A nanobody against a Pseudomonas viridiflava type VI secretion system domain-containing protein

The nanobody covers a mostly helical surface on this Pseudomonas viridiflava protein, where small and aliphatic side chains lie between acidic and basic ones. Every structure and outcome here is an in silico prediction from a model of the interface, and none is measured.

Target: TPFADPATRAWVAASVMPHLQTNSAPRKVEVADTQPAWEVALEAALPILRKDGLKAAVQLLKQGLQKAQGGRARFFWQFALARLCFVAKKYELAKAQLETLDQTLQESGLHAWEPDLALGVLHLLHSCCELLPQNHVVRERKEEIYRRLCHLGLEVVLE

Starting nanobody: QVQLQESGGGLVQAGGSLRLSCAASGNISNILIMGWYRQAPGKEREFVAGILRTGITLYADSVKGRFTISRDNAKNTVYLQMNSLKPEDTAVYYCAVDKRREGRPFSYESYWGQGTQVTVSS

Predicted structure:
């Protein structure tokens, strides 16, 4: 599994996913689906990842990304792809995608409009750096991200 | 619990067509994806096609352009239209459903049908 035990899986879900959950109406099975399409696809991608591998799971999310309209929607789908790569333990791939997302947020003035989204991206990027083979470049990048997380006032970084 | 019933398998000549059906019953709430897998003699089970409740579809490269998956949400039934069949498509086809575990986000359980034989003669 992408994580060794249930507590680790719960931590990833609690630490990463809630910051990116949109405000949705209460979920109603079979009547109205208020769950965002990227979230539905990401949830479905987990069993596909387990049974069919990363290529198949990525293909599912890429189809949704291709249909996404607007920069914000595309951002969420791209972040879902990065999270999938992270769950698959492909930390270099996840990092590459998260670096692109970070650049998009910085170019758009992220802290003024989407601080929770910025926090989610930076937190996962930091986690990638912690899980990659450690060298000077990775440690330096990790410290830079940490300073940016502190700038955004994240209590989770101080724990 | 989810119960899955496949139908539509059989013997067909190469180049022919078959349509498989899979009806889901029981506790069908929170289904994430419904789809088809197949297993040929001496081979591992492999993914064929899947469909989300949003309509997003996924196909294995080996069947892309020949097979079409669709879903009737009112009947909780998924269909696999198989065209231009080849002898290498011969396998037992299994319906599969992945359902989110209650109270556990991003956690799932898998349910499988008993399988239906598809045989493509040359």
């Amino acid at each position: 599994t992408p994580f060794a035990d249930p507590a680790t899986r719960a931590w990833v879900a609690a630490s990463v996913m809630p910051h990116l959950q949109t405000n949705s109406a209460p979920r109603k099975v079979e009547v109205a689906d208020t769950q965002p399409a990227w979230e539905v696809a990401l949830e479905a991608a987990l069993p596909i990842l387990r049974k069919d591998g990363l290529k198949a799971a990525v293909q599912l999310l890429k189809q949704g990304l291709q249909k996404a309209q607007g920069g914000r929607a595309r951002f969420f789908w791209q972040f879902a792809l990065a999270r999938l790569c992270f769950v698959a333990k492909k930390y270099e791939l996840a990092k590459a995608q998260l670096e692109t997302l970070d650049q998009t947020l910085q170019e758009s003035g992220l802290h003024a409009w989407e601080p929770d989204l910025a926090l989610g991206v930076l937190h996962l990027l930091h986690s990638c750096c912690e899980l990659l083979p450690q060298n000077h470049v990775v440690r330096e990048r990790k410290e830079e991200i940490y300073r940016r997380l502190c700038h955004l006032g994240l209590e989770v970084v101080l724990e | 619990q989810v119960q899955l019933q496949e139908s539509g398998g059989g013997l067909v000549q190469a180049g022919g067509s078959l349509r498989l059906s899979c009806a889901a019953s029981g506790n069908i709430s929170n289904i994430l994806i419904m789809g088809w897998y197949r297993q040929a003699p001496g081979k591992e089970r492999e993914f064929v096609a899947g469909i989300l409740r949003t309509g997003i579809t996924l196909y294995a490269d080996s069947v892309k352009g020949r097979f079409t998956i669709s879903r009737d949400n009112a009947k909780n039934t998924v269909y696999l239209q198989m065209n231009s069949l080849k002898p290498e498509d011969t396998a037992v086809y299994y319906c599969a459903v992945d359902k989110r575990r209650e109270g556990r986000p991003f956690s799932y359980e898998s349910y499988w049908g008993q399988g239906t034989q598809v045989t493509v003669s040359s």

Numbering is sequential along each chain, without an antibody scheme. At the start, the nanobody's CDR1 and CDR2 cover target V40, A41, A44, I48 and L60, its CDR3 runs from target E39 to K51, and its framework meets target K51 and D52. All swaps are in the nanobody, and each trial modifies and is compared with the template, the best design so far.

Trial 1. I28Y changes a CDR1 residue with no steady target contact, and T54W enlarges a CDR2 residue resting on target V40. The pair comes out far behind in the prediction, with no reliable pose. Tryptophan may be too bulky beside target V40, but the two swaps cannot be separated.

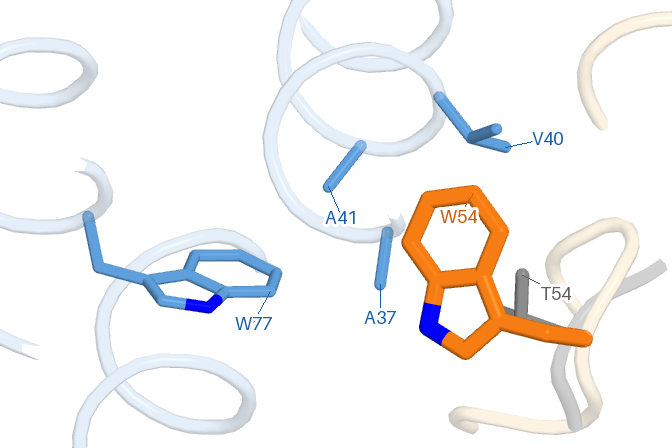
T54W near target V40, A41 and W77, with the old side chain gray, the new one orange and target residues blue. Throughout, dashed lines are the polar contacts of just the one model drawn; the text follows the consensus of the predictions, so the two can differ.

Trial 2. D98Y replaces a CDR3 aspartate that lies against target P47 and forms a salt bridge with target K51. Predicted binding is much weaker, and the model cannot place the nanobody with confidence. Trading a compact negative charge for a large neutral ring probably costs both the charge pairing and the fit.

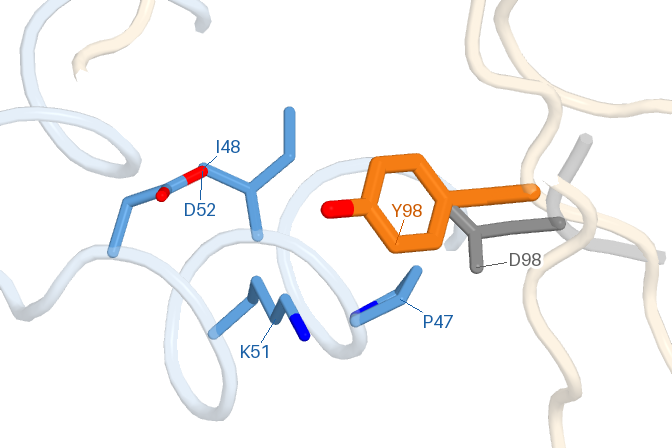
D98Y beside target P47, I48, K51 and D52.

Trial 3. P105K replaces a CDR3 proline that only grazes target E43. The variant outperforms the template in silico by a wide margin and takes its place. The lysine lies along target E39 and E43 and forms a salt bridge with E39. Elsewhere, nanobody R100 gains a hydrogen bond to target Q35, while nanobody L58 leaves target I48. A long, positive side chain likely suits this acidic patch, and removing proline may also free the loop.

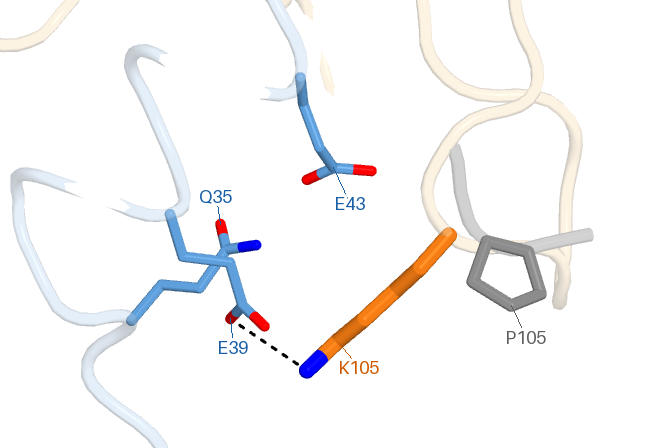
P105K with target Q35, E39 and E43.

Trial 4. N30F alters a CDR1 residue with no consistent contact, while Y108F removes the hydroxyl from a CDR3 ring lying on target L46 and P47. Together they come out ahead in the prediction, and both enter the template. Nanobody F30 still has no steady partner, whereas F108 keeps the old contacts and adds target R50. Nanobody K105 stops packing on target E39, and S110 loses a hydrogen bond to target K51. The plain ring may sit better on this nonpolar patch, though either swap could supply the gain.

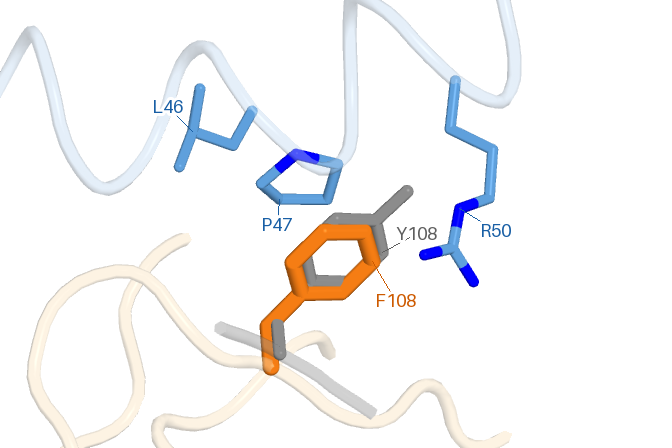
Y108F with target L46, P47 and R50.

Trial 5. L58V shortens a CDR2 leucine touching target A56, Q59 and L60, and F108Y restores the hydroxyl on the ring against target L46, P47 and R50. This design is predicted to bind more weakly. The valine loses target A56 and the tyrosine loses target R50, while nanobody Y37 and T54 part from target D52 and V40, respectively. New contacts, including a salt bridge from nanobody D61 to target K55, apparently do not make up for the thinner packing.

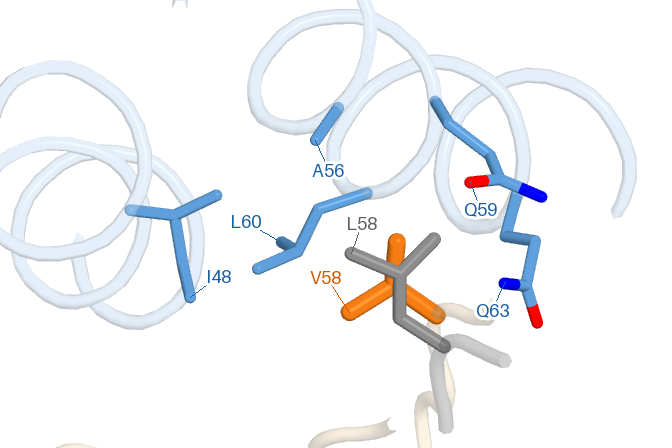
L58V among target I48, A56, Q59 and L60.

Trial 6. L32P changes the CDR1 leucine on target E43 and A44. F106W enlarges a CDR3 ring that packs against target L42, E43 and L46, at a residue that also makes a backbone hydrogen bond with E43. The combination underperforms badly in silico and yields no dependable pose. Proline could distort CDR1, or tryptophan could crowd the helix.

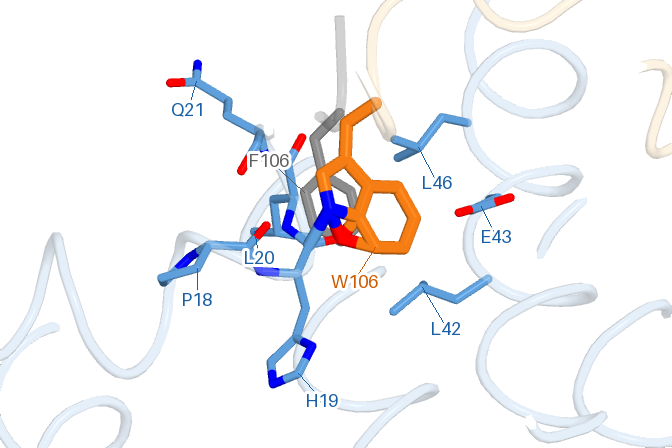
F106W near target L20, L42, E43 and L46.

Trial 7. L32F puts a ring in place of the leucine on target E43 and A44, and F106Y adds a hydroxyl to the ring on target L42, E43 and L46. The prediction puts this pair far behind, with the nanobody's placement uncertain. Both swaps add bulk around target E43, where room may be limited.

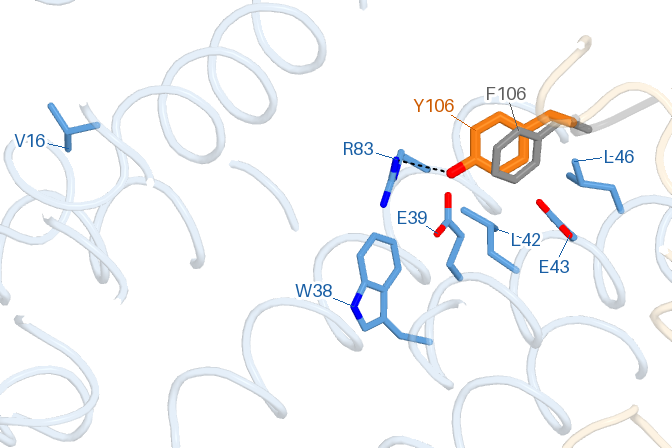
F106Y near target E39, L42, E43 and L46.

Trial 8. L58V trims the leucine on target A56, Q59 and L60, this time alongside F108V, which removes the ring on target L46, P47 and R50. Binding is predicted to be much weaker. The pose shifts, nanobody V58 loses target A56, and V108 reaches only target P47. This design differs from trial 5 only at position 108, so the steeper fall suggests that valine covers too little of the patch.

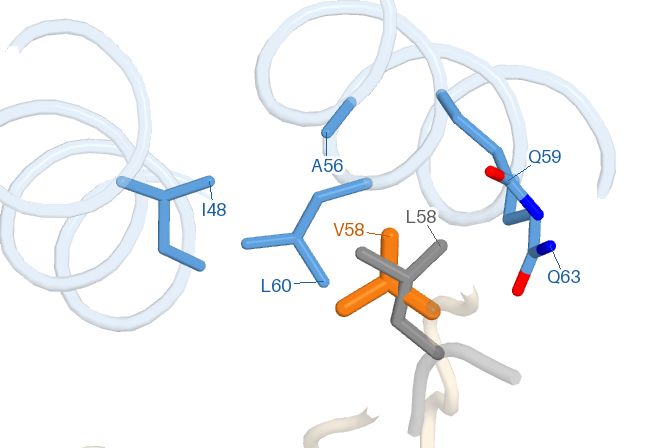
L58V with target A56, Q59, L60 and Q63.

Trial 9. F106I exchanges the ring on target L42, E43 and L46 for a branched chain, and S110W enlarges a CDR3 serine that just brushes target K51. In silico the variant falls well short of the template, and no trustworthy pose emerges. Lost ring packing and crowding near target K51 are both plausible causes.

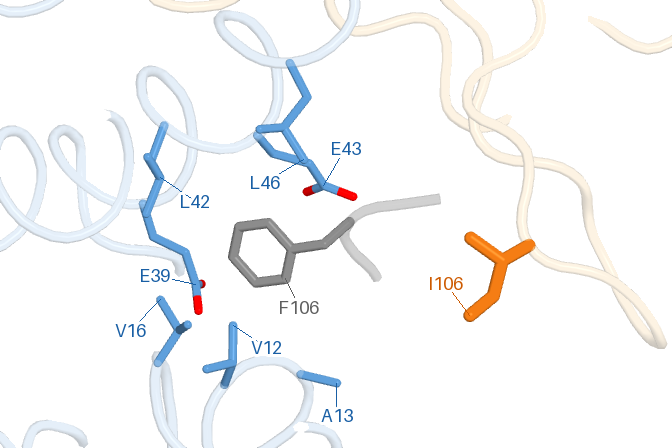
F106I near target V16, L42, E43 and L46.

Trial 10. R100L removes the CDR3 arginine that packs on target E43 and forms a salt bridge with it, while F108Y modifies the ring on target L46, P47 and R50. The design comes out far behind in the prediction, without a settled pose. Earlier designs held their pose with Y108, so suspicion falls mainly on leucine's inability to pair with the glutamate.

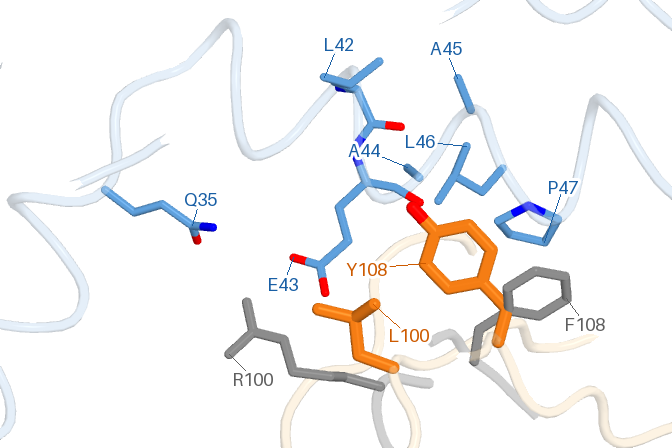
R100L and F108Y near target E43, L46, P47 and R50.

Trial 11. K105P reverts the lysine, which in the current template touches target M17 and pairs with target E39. F108Y reverts the ring on target L46, P47 and R50. Much weaker binding is predicted. The proline makes only glancing contact with target E43, and the tyrosine misses target R50. The lost salt bridge is a likely contributor, and N30F, the only change left from the start, does not appear to compensate.

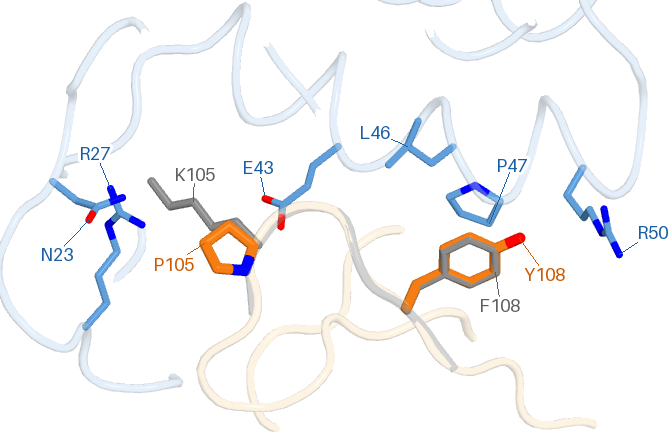
K105P and F108Y with target E43, L46, P47 and R50.

Trial 12. K105P alone removes the lysine's contact with target M17 and its salt bridge to target E39. It underperforms heavily in silico. The proline now rests against target R27 and offers the acidic patch no charge. Together with trial 3, this isolates position 105 and shows a strong predicted preference for lysine over proline.

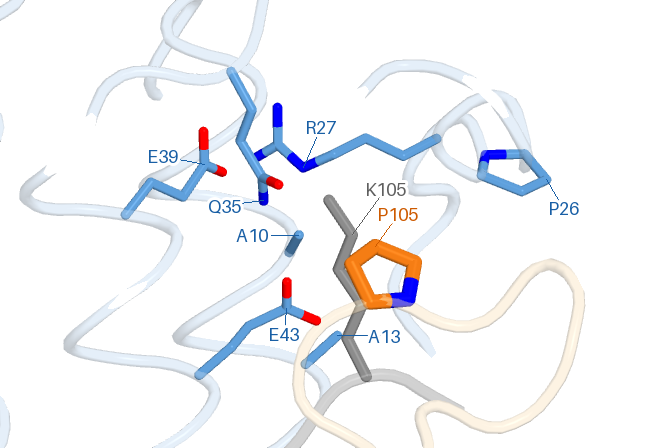
K105P with target R27, E39 and E43.

Trial 13. T57L changes a CDR2 residue that makes a backbone hydrogen bond with target Q63, and F106W enlarges the ring on target L42, E43 and L46. The pair comes out behind in the prediction. Nanobody L57 has no stable contact. W106 keeps the packing and adds target E39, but loses the backbone bond to E43. Nanobody L32, L52 and L58 also lose target A44, A41 and Q59, respectively, suggesting a looser fit overall. Because tryptophan permits a pose here, L32P becomes the likelier problem in trial 6.

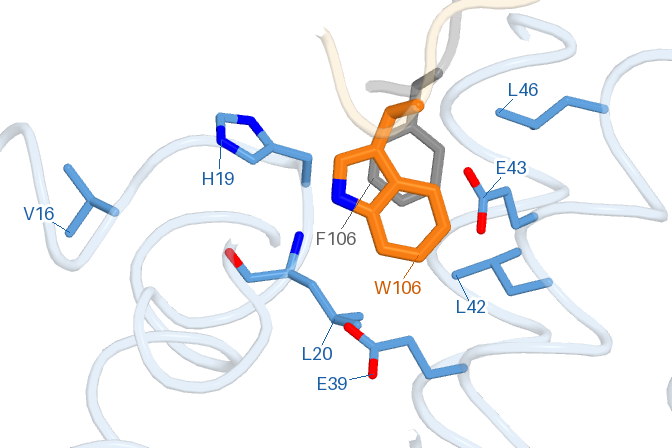
F106W with target E39, L42, E43 and L46.

Trial 14. L52I reshapes the CDR2 leucine on target V40, A41, A44 and L60, while R53L replaces an arginine that hydrogen-bonds to target Q35 and leans on V40. The prediction is about level, and the template stays. The isoleucine keeps every contact except target V40, and the new leucine only skims that valine. The bond to target Q35 seems dispensable, at least in this pairing.

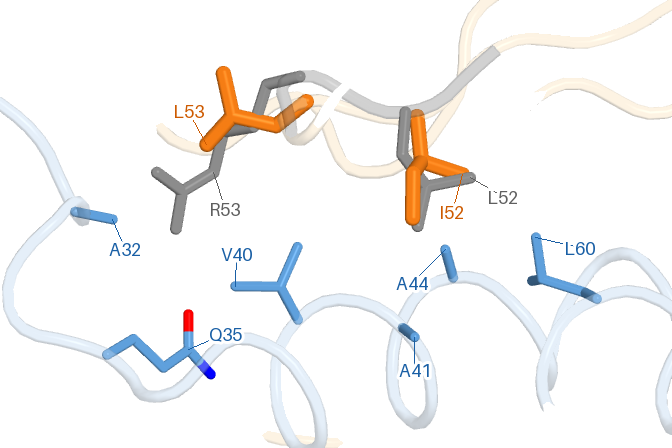
L52I and R53L with target Q35, V40, A41, A44 and L60.

Trial 15. D98Y replaces the aspartate on target P47 and K51, and F108L replaces the ring on target L46, P47 and R50. The variant is predicted to bind far more weakly and has no convincing pose. D98Y did as much alone in trial 2, so little can be inferred about leucine at 108.

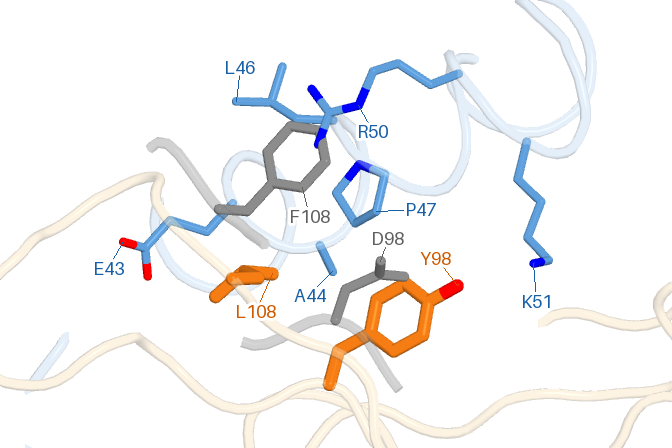
D98Y and F108L near target L46, P47, R50 and K51.

Trial 16. A96N puts an amide on a residue at the base of CDR3 that scarcely reaches target K51. Predicted binding is essentially unchanged, and the swap is not kept. The asparagine hydrogen-bonds to target K51, and nanobody F30 picks up target V31. That lysine already pairs with nanobody D98, so another polar partner may add little.

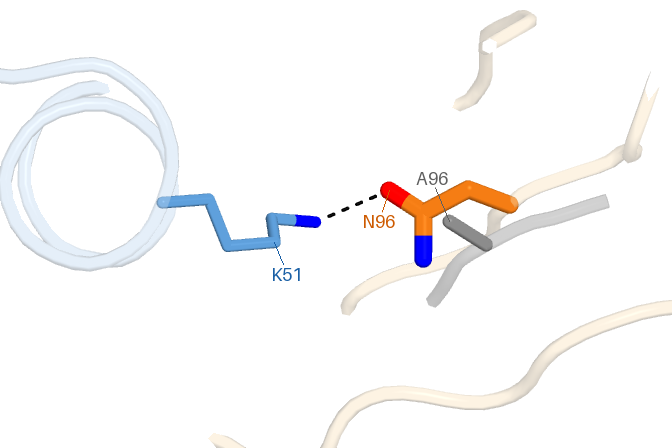
A96N beside target K51.

Trial 17. L52T puts a smaller, polar residue in place of the leucine on target V40, A41, A44 and L60, and S110G strips a side chain that lightly touches target K51. The design trails far behind in silico, with no well-defined pose. Threonine probably covers the hydrophobic patch less well than leucine or isoleucine, though glycine could also loosen CDR3.

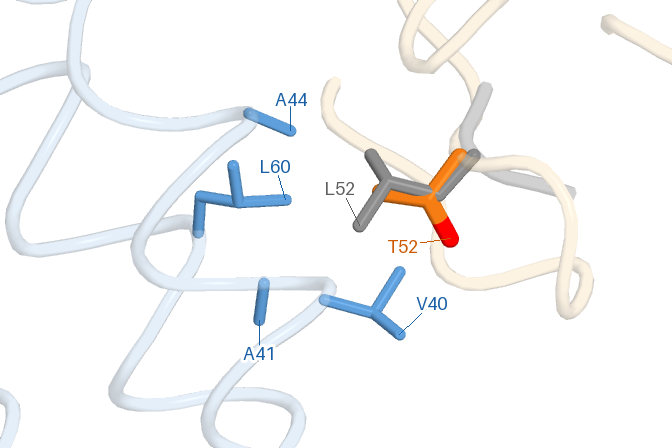
L52T near target V40, A41, A44 and L60.

Trial 18. F106Y alone adds a hydroxyl to the ring on target L42, E43 and L46. It holds even with the template in the prediction and is not adopted. The tyrosine keeps the packing and the backbone bond, and it adds packing and a hydrogen bond with target E39. That bond may merely offset the cost of taking the hydroxyl out of water. This tolerance points to L32F as the likelier liability in trial 7.

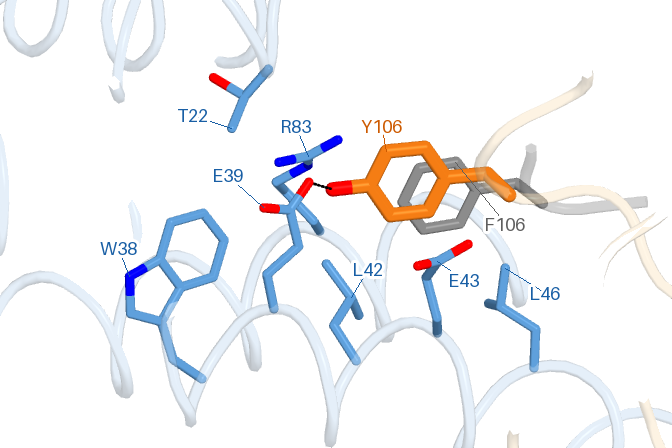
F106Y with target E39, L42, E43 and L46.

The best design overall is the template from trial 4, carrying N30F, P105K and Y108F. It is predicted to bind much more tightly than the starting nanobody, although its modelled interface is only moderately confident.

Final nanobody: QVQLQESGGGLVQAGGSLRLSCAASGNISFILIMGWYRQAPGKEREFVAGILRTGITLYADSVKGRFTISRDNAKNTVYLQMNSLKPEDTAVYYCAVDKRREGRKFSFESYWGQGTQVTVSS

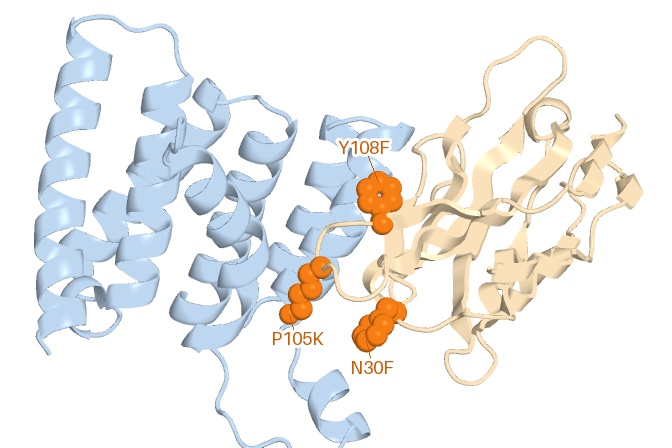
The final complex, with the target pale blue, the nanobody pale orange and side chains that differ from the start as orange spheres.

The predictions favor a binder that matches the target's charges from CDR3. The best evidence is for lysine at 105 facing target E39 and aspartate at 98 facing target K51, each tested by a lone swap. Arginine at 100, facing target E43, also looks important, though it was changed only in a pair.

Between those charges, the predictions favor nonpolar cover. That means phenylalanine or tyrosine at nanobody 106 over target L42 and L46, and a ring at 108, probably phenylalanine, over target L46, P47 and R50. Leucine or isoleucine suits position 52 over target A41, A44 and L60, and leucine appears best kept at 32 and 58.

The clearest swaps to avoid are proline at 105 and tyrosine at 98. Paired trials also argue against valine at 108 and, less firmly, against proline or phenylalanine at 32 and threonine at 52. Extra hydrogen bonds to target K51 or E39 bring no predicted gain, so the salt bridges and the packing between them take priority.